# Mutating a minibinder against a winged helix DNA-binding protein

A loop proline sits at the middle of this binding site, touched by side chains from two binder helices. The target is a winged helix DNA-binding protein from an unclassified Amycolatopsis, possibly just one domain of it, and the binder is an 85-residue minibinder.

Target sequence: MTADRTELNIDVAIFLRRAQLRKQLACEAALATIDLTLPQWGILHAASTQPDSSTHGLALLTGQSDQSAGAVVAGLEKRGLLDRFSAGGRAILHRLTEEGGRLVGQADRTVDEVMQQELGHFSDNDLKTLRRLLRRVVAP

Starting binder: MKEYSEPEDPDEREIAREQVLRLIKVIKRHIKKDPSRALWMVKFMAERTMYSWGRAALEGVEGIKDKREALRRILANAEEWLREH

Here is the predicted structure of the unmutated complex.
Amino acid sequence: MTADRTELNIDVAIFLRRAQLRKQLACEAALATIDLTLPQWGILHAASTQPDSSTHGLALLTGQSDQSAGAVVAGLEKRGLLDRFSAGGRAILHRLTEEGGRLVGQADRTVDEVMQQELGHFSDNDLKTLRRLLRRVVAP
Amino acid sequence: MKEYSEPEDPDEREIAREQVLRLIKVIKRHIKKDPSRALWMVKFMAERTMYSWGRAALEGVEGIKDKREALRRILANAEEWLREH
């Protein structure tokens, strides 16, 4: 059965890559209409669900390097979509501005519309299963 | 009208509990020095979740004008939800 497991591992690796690329292309096109990149949306979304996160925390939540997350965060702060603050110590934390909250709400709806087109043929139970398995794949 | 659902399986319960724990942390961190921003953020979180804690957190908060009092109510509601789930 080793050959069967090898074939399955390769299939999973291939389909994960293809799924990511397909999602990236569709979401980037839609997000561009509201002046956002996919990494920017990822950081805004993470900040909306995990307020008061450090840059490292946001990097982990979005799967970006610390350098990439830092650059995205800096740009979002310059745009007035995130604020930084010091939390009773040496940690620098990030939070949404009200404008950031408005924009992430719009962006999430845009992404949801794309995902409904891409994944609308799945049942709710299948999507919940997929989410569960993907969470296990990306767990630290 | 916003509809919420109960988190029914272990994964959904973990997701919902993580959301509530973060909300509690936000309240405790900011209630003294920035209650207006904390109230805005926790209402924003409650409105975006699909899980019942969003409804529960805001129970009895409408009409409370003092922002710290509102946050204390939200905190109590959130802690109660955690004990029940």
């Amino acid at each position: 059965m080793t050959a069967d497991r090898t074939e399955l591992n390769i299939d999973v690796a291939i389909f994960l890559r293809r799924a990511q690329l397909r999602k990236q292309l569709a979401c980037e096109a839609a997000l561009a209409t509201i002046d956002l990149t996919l990494p920017q949306w990822g950081i805004l979304h993470a900040a909306s669900t995990q307020p008061d996160s450090s840059t490292h925390g946001l990097a982990l939540l979005t799967g970006q390097s610390d350098q990439s997350a830092g650059a995205v965060v800096a740009g979002l702060e310059k745009r007035g979509l995130l604020d930084r603050f010091s939390a009773g110590g040496r940690a620098i934390l990030h939070r949404l501005t009200e404008e950031g909250g408005r924009l992430v709400g719009q962006a999430d709806r845009t992404v949801d519309e794309v995902m409904q087109q891409e994944l609308g043929h799945f049942s709710d139970n299948d999507l919940k299963t997929l989410r569960r398995l993907l969470r296990r794949v990306v767990a630290p | 009208m916003k509809e919420y659902s109960e988190p029914e399986d272990p994964d959904e319960r973990e997701i919902a509990r993580e959301q509530v724990l973060r909300l509690i942390k936000v309240i405790k961190r900011h209630i003294k020095k920035d209650p207006s921003r904390a109230l805005w953020m926790v209402k924003f979180m409650a409105e975006r979740t699909m899980y019942s804690w969003g409804r529960a957190a805001l129970e009895g908060v409408e009409g409370i004008k003092d922002k710290r009092e509102a946050l204390r109510r939200i905190l109590a509601n959130a802690e109660e939800w955690l004990r029940e789930h």

All structures and effects on binding here are computational calls from a model's assessment of the interface, not measurements.

The proline is target P51, initially surrounded by binder R22 and V26 from helix 1 and M41 and M45 from helix 2. The beginning of helix 1 also meets a basic target patch that includes K128, R131, R132 and R135. Each step mutates the best design so far and is compared with it.

## Step 1: M to E at position 50

Here's what this mutation does to the binder: it raises predicted affinity. Binder M50 sits in a loop with no steady target contact, whereas glutamate forms a salt bridge with target R131. That new pairing plausibly explains the gain, although binder D11, E12 and E14 lose bridges to target R132, K128 and R135, respectively. E50 is carried forward.

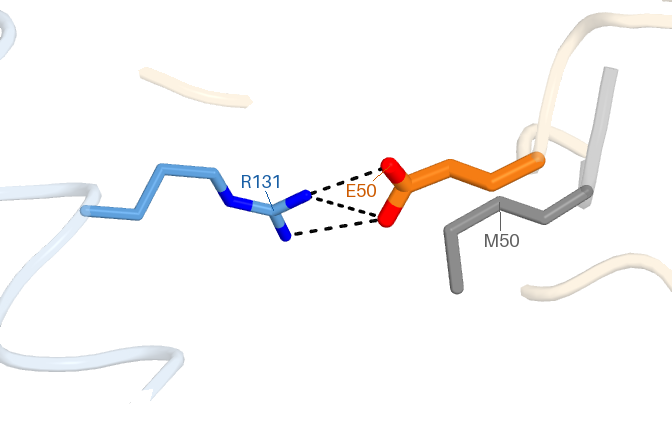
M to E at position 50 beside target R131, with the old side chain gray, the new one orange and the target blue. Dashes in these pictures mark polar contacts in a single prediction; the text goes by what most predictions agree on, which may be fewer bonds.

## Step 2: D to Q at position 34 and E to G at position 50

This pair likely disfavors complex formation, and strongly. Both loop acids form salt bridges beforehand, binder D34 with target R95 and binder E50 with target R131. With neutral replacements, the binder cannot be placed reliably. Lost charge pairing is a reasonable explanation, but neither mutation can be blamed separately. Both are dropped.

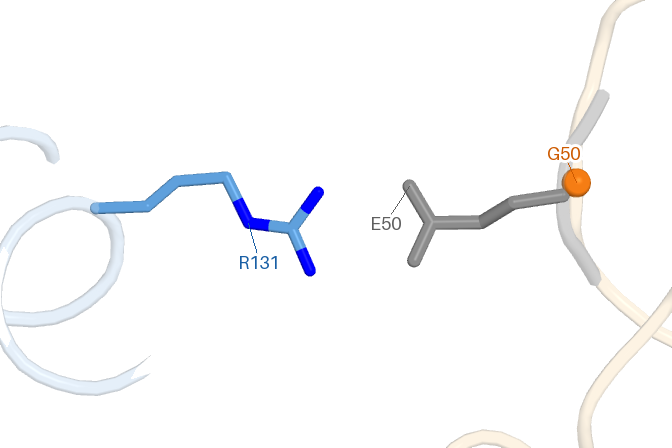
E to G at position 50, overlaid on the earlier pose, with target R131.

## Step 3: R to K at position 48

Carrying this mutation, the binder is expected to attach less firmly. On helix 2, binder R48 hydrogen-bonds to target S48 and pairs with target D108. Lysine keeps the salt bridge but only rests against S48, and binder F44 loses contact with target L96. Keeping the charge alone seems insufficient in this setting, so R48 stays.

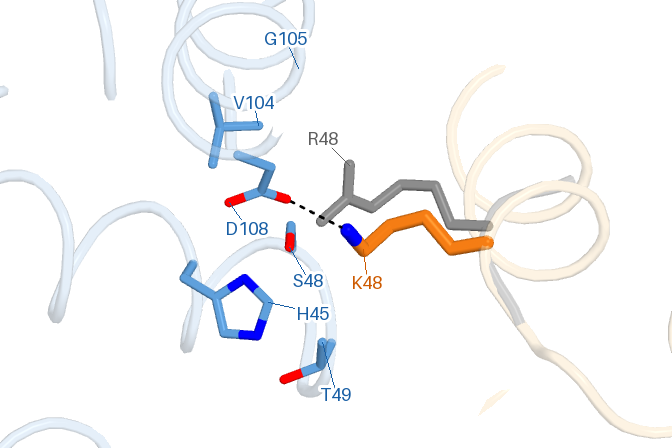
R to K at position 48, with target residues including S48, T49 and D108.

## Step 4: D to K at position 9 and R to D at position 29

Here's what these charge reversals do: they sharply lower predicted affinity. Binder D9, in a loop, only grazes target R132, while R29 on helix 1 lies against target F85 and forms a salt bridge with target D52. Afterward the binder docks differently, and neither position holds a steady contact. An acid facing D52 is the natural suspect, though it is not tested alone. Neither mutation is kept.

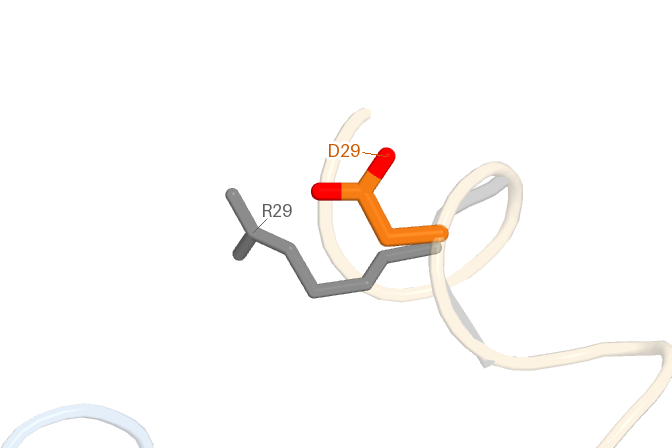
R to D at position 29, with the old binder overlaid on the new pose.

## Step 5: D to P at position 11

Proline here likely disfavors complex formation. Binder D11, early in helix 1, touches target R132 and, in the best design so far, pairs with target R136. Proline holds neither contact, and binder E12 and E50 both lose their bridges to target R131. New contacts around target D52 and R95 apparently do not make up for this, and D11 stays.

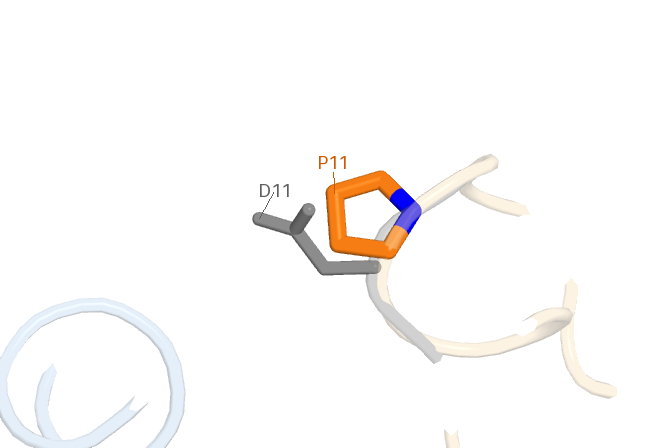
D to P at position 11, with the old binder overlaid on the new pose.

## Step 6: V to I at position 26

With isoleucine here, the binder is predicted to attach less firmly. Binder V26 on helix 1 sits against target P51, and the larger isoleucine also reaches target D52. Binder H30 gains packing against D52, but binder R29 loses target F85. The extra carbon may disturb an already snug arrangement. V26 stays.

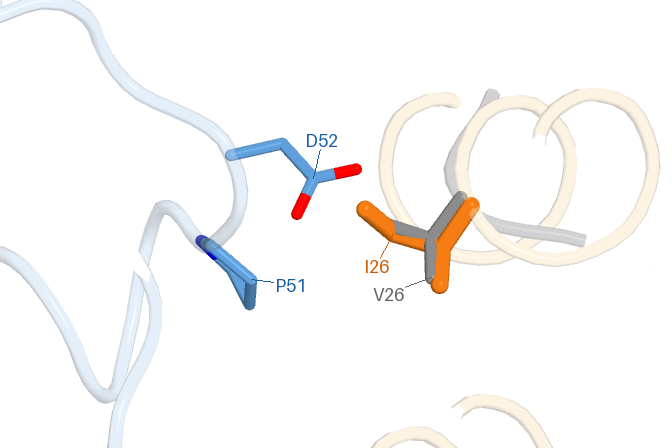
V to I at position 26, with target P51 and D52.

## Step 7: R to Y at position 22

Here's what tyrosine does at this position: it greatly lowers predicted affinity. Binder R22 on helix 1 lies along target Q50 and P51, hydrogen-bonding to Q50 and to the P51 backbone. The variant has no dependable docked structure. A rigid ring probably cannot follow this loop as a flexible, positively charged chain does, and the mutation is discarded.

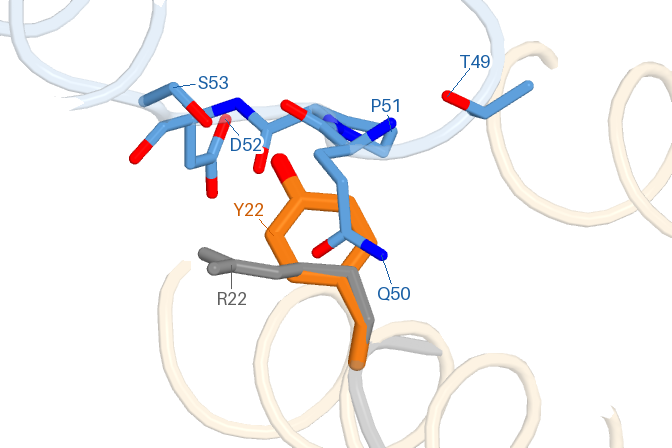
R to Y at position 22, overlaid on the earlier pose, with target T49 through S53.

## Step 8: M to I at position 41

This mutation likely disfavors complex formation by a wide margin. Binder M41 on helix 2 presses against target P51, and with isoleucine the model finds no convincing placement. Both residues are hydrophobic, so shape is the likelier issue: isoleucine branches near the backbone and lacks methionine's reach. M41 stays.

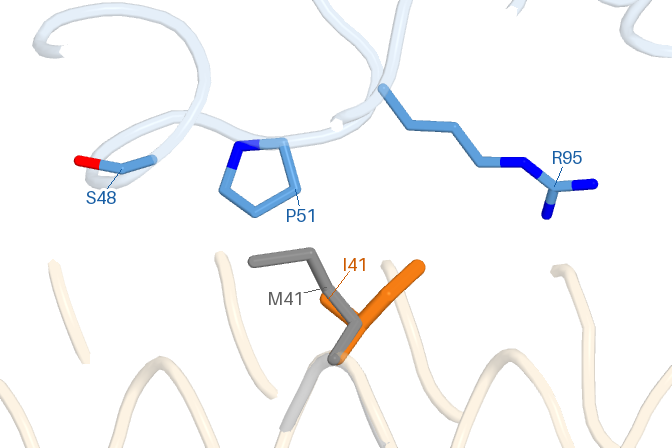
M to I at position 41, overlaid on the earlier pose, with target S48, P51 and R95.

## Step 9: I to Y at position 15 and R to K at position 22

Carrying both helix 1 mutations, the binder is expected to attach with about equal firmness. Tyrosine leans on target R135 as isoleucine does. Lysine keeps the packing against target Q50 and P51 and the hydrogen bond to the P51 backbone, losing the one to Q50. Largely preserved contacts fit the result, though opposing effects could be cancelling. The pair is not adopted.

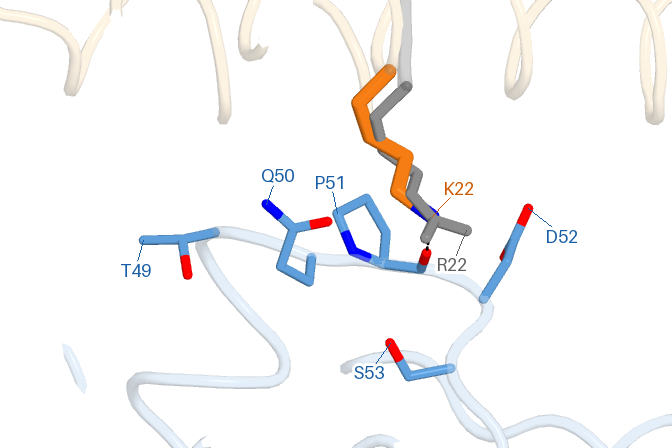
R to K at position 22, with target T49 through S53.

## Step 10: R to N at position 22

Here's what asparagine does to this binder: it lowers predicted affinity. It still hydrogen-bonds to target Q50 and touches P51, but it loses the packing along Q50, and its backbone partner shifts from target P51 to T49. Salt bridges gained at the basic patch do not rescue it. Length, positive charge or both seem to matter here, and binder R22 stays.

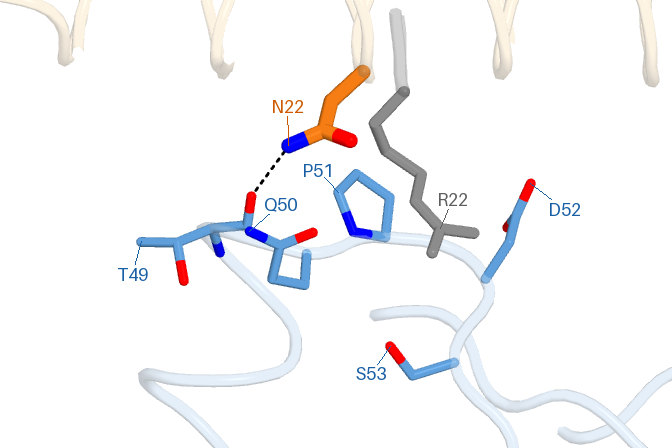
R to N at position 22, with target residues including T49, Q50 and P51.

## Step 11: D to G at position 11

Glycine here likely disfavors complex formation. The aspartate's contacts with target R132 and R136 disappear. Binder E12 also loses target R131 and binder F44 loses target G101, although binder R22 gains a hydrogen bond to the target D52 backbone. The similar outcome with proline points toward the missing acid as a shared cause. D11 is retained.

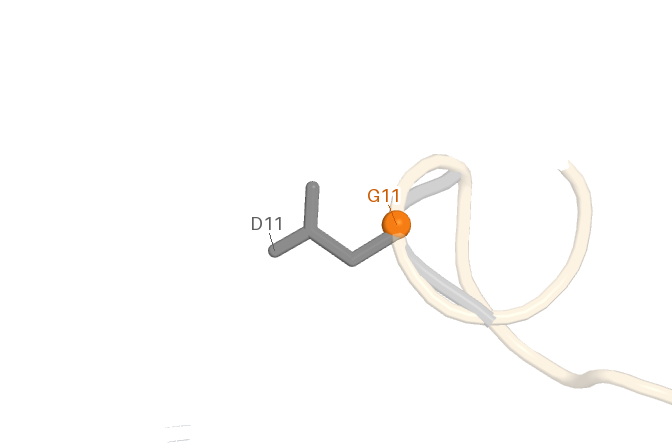
D to G at position 11, with the old binder overlaid on the new pose.

## Step 12: D to Q at position 11

Carrying glutamine, the binder is predicted to attach less firmly. The neutral side chain only brushes target R136 and A139. Binder E12 and I15 lose contacts with target R131 and R135, while helix 2 picks up others with target R95 and H45. Glutamine suits a helix far better than proline or glycine generally does, so lost charge is the simplest reading of all three results. D11 stays.

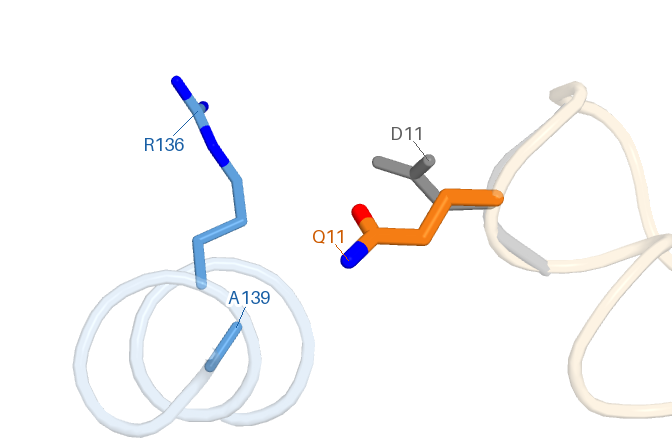
D to Q at position 11, with the old binder overlaid on the new pose beside target R136 and A139.

## Step 13: R to D at position 37

Here's what this reversal does: it steeply lowers predicted affinity. Binder R37 on helix 2 pairs with target D83, hydrogen-bonds to the target L96 backbone and lies against target R95 despite their like charges. With aspartate, no reliable complex emerges. An acid might look attractive beside R95, but this one may be too short to pack there and may repel D83. It is dropped.

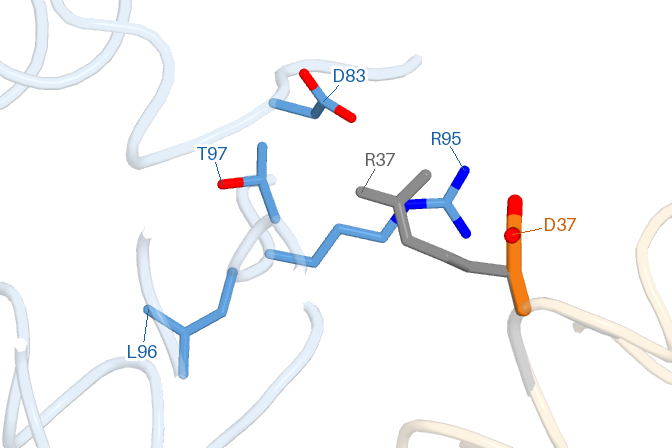
R to D at position 37, overlaid on the earlier pose, with target D83, R95, L96 and T97.

## Step 14: R to Y at position 37

Tyrosine here likely favors complex formation. It gives up the links to target D83 and L96 but still lies against target R95, now without a competing positive charge. Keeping bulk while relieving repulsion could explain the gain. Elsewhere, binder H30 and M41 gain packing against target D52 and S48, respectively, while binder R22 loses its hold on target P51. Y37 joins E50 in the best design so far.

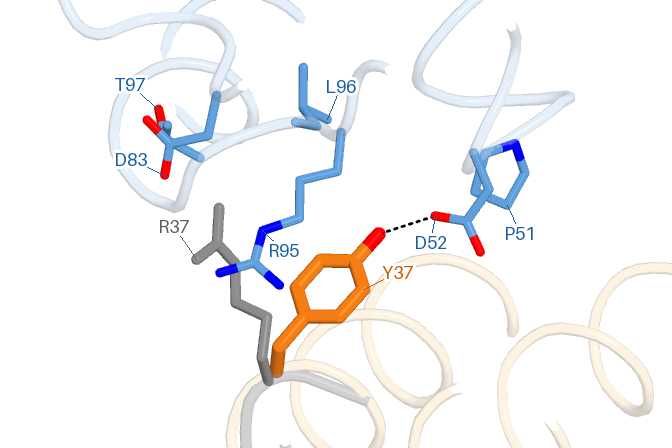
R to Y at position 37, with target residues including D52, D83, R95 and L96.

## Step 15: I to E at position 15

With glutamate here, the binder is expected to attach about as firmly as before. Binder I15 rests against target R135, and glutamate replaces that packing with a salt bridge. Exposed charges already interact well with water, which may be why the exchange brings no clear benefit. I15 stays.

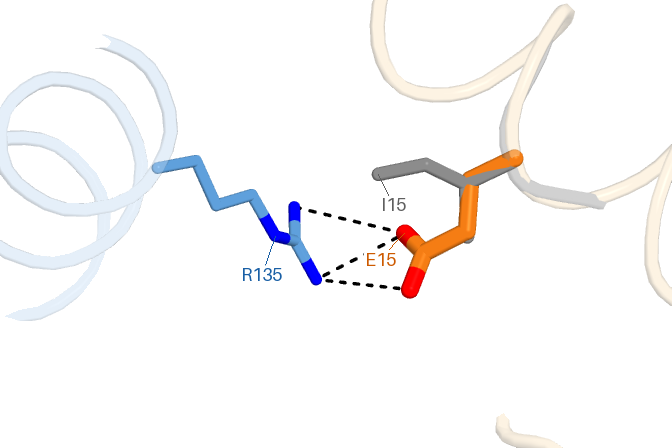
I to E at position 15, with target R135.

## Step 16: F to M at position 44 and R to K at position 48

Here's what these helix 2 mutations do together: they raise predicted affinity. Binder F44 touches target S48, L96, G101 and V104, while methionine keeps only S48 and L96. Lysine retains the bridge to target D108 and trades the hydrogen bond to target S48 for packing against S48 and T49. Binder R22 regains target P51, binder M41 shifts from target S48 to L96, and binder W40 loses target T97.

The same lysine is unfavorable in step 3, so context matters. Flexible methionine may let the helix settle differently, but it is never tested alone, and Y37 has also arrived since then. Both mutations are carried forward.

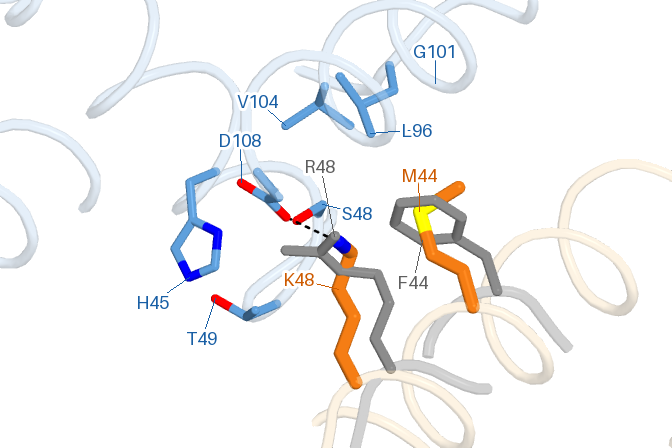
F to M at position 44 and R to K at position 48, with target residues including S48, T49, L96 and D108.

## Step 17: Y to F at position 37 and N to R at position 77

This pair likely disfavors complex formation severely. In the best design so far, binder Y37 now hydrogen-bonds to target D52. Phenylalanine keeps the contact with target R95 but lacks the hydroxyl for that bond. Binder M41 moves back from target L96 to S48, and binder W40 regains target T97.

Position 77, on helix 4, has no steady target contact before or after. The lost hydroxyl is the visible suspect, but an indirect effect of the arginine cannot be excluded. Neither mutation is kept.

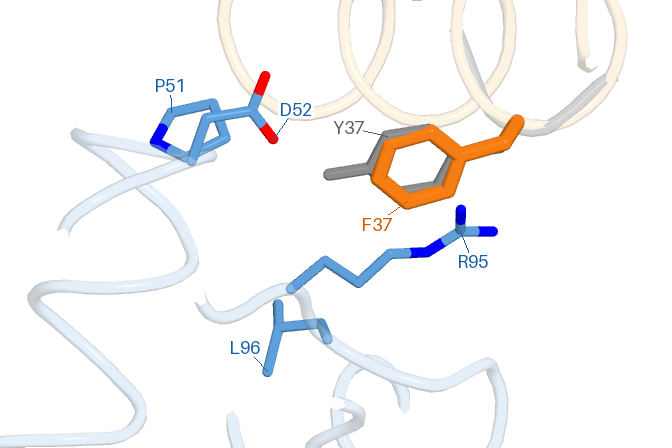
Y to F at position 37, with target P51, D52, R95 and L96.

## Step 18: K to Y at position 48

Carrying this tyrosine, the binder is predicted to attach far less firmly. Binder K48 runs past target S48 and T49 to pair with target D108, and the variant cannot be docked with confidence. Losing the charge, crowding the site with a ring, or both could be responsible. K48 stays.

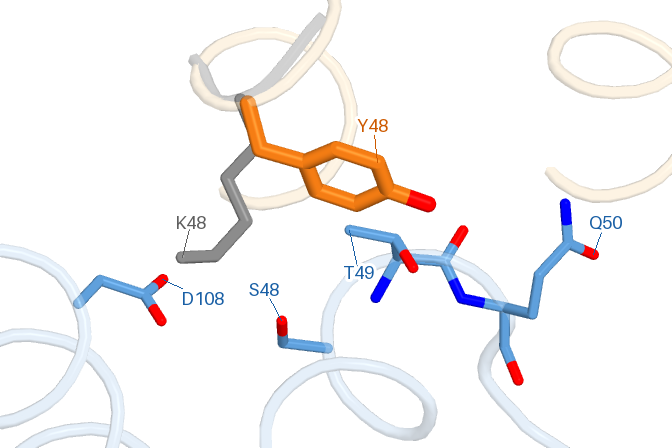
K to Y at position 48, overlaid on the earlier pose, with target S48, T49, Q50 and D108.

## What this target wants from a binder

The overall best design comes from step 16. It carries R to Y at position 37, F to M at position 44, R to K at position 48 and M to E at position 50. Its interface is confidently modelled, and its predicted binding is far better than the starting design's.

Final sequence: MKEYSEPEDPDEREIAREQVLRLIKVIKRHIKKDPSYALWMVKMMAEKTEYSWGRAALEGVEGIKDKREALRRILANAEEWLREH

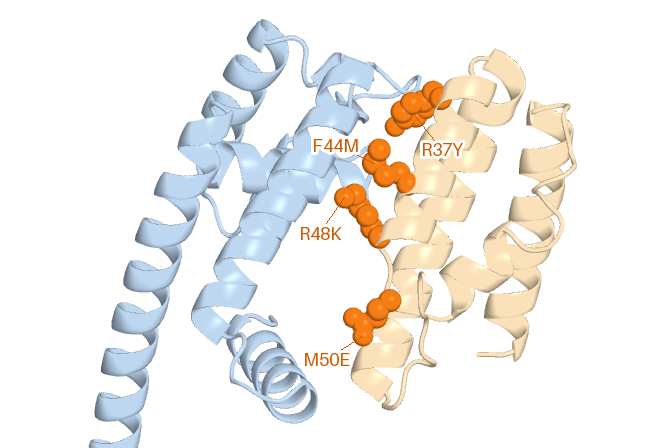
The whole final complex, with the target pale blue, the binder pale orange and the mutated side chains as orange spheres.

Around target P51, the predictions favor a long, positive hydrogen-bond donor at binder position 22, compact valine at 26 and unbranched methionine at 41. Binder R29 and H30 engage target D52 and F85, while tyrosine at 37 links target R95 and D52. Binder W40 and M45 add packing, though neither is varied.

Farther out, they favor complementary charges: binder acids at 34 and 50 facing target R95 and R131, and a base at 48 facing target D108, with lysine favored in the company of M44 and Y37. Aspartate at 11 beats every replacement tried, although it is not a steady contact in the final model. Position 15 appears tolerant.

The predictions argue against tyrosine at 22 or 48, asparagine at 22, isoleucine at 26 or 41, and aspartate at 37. They also caution against reversing the charge at 29 or removing the hydroxyl at 37, though each of those is seen only alongside another mutation.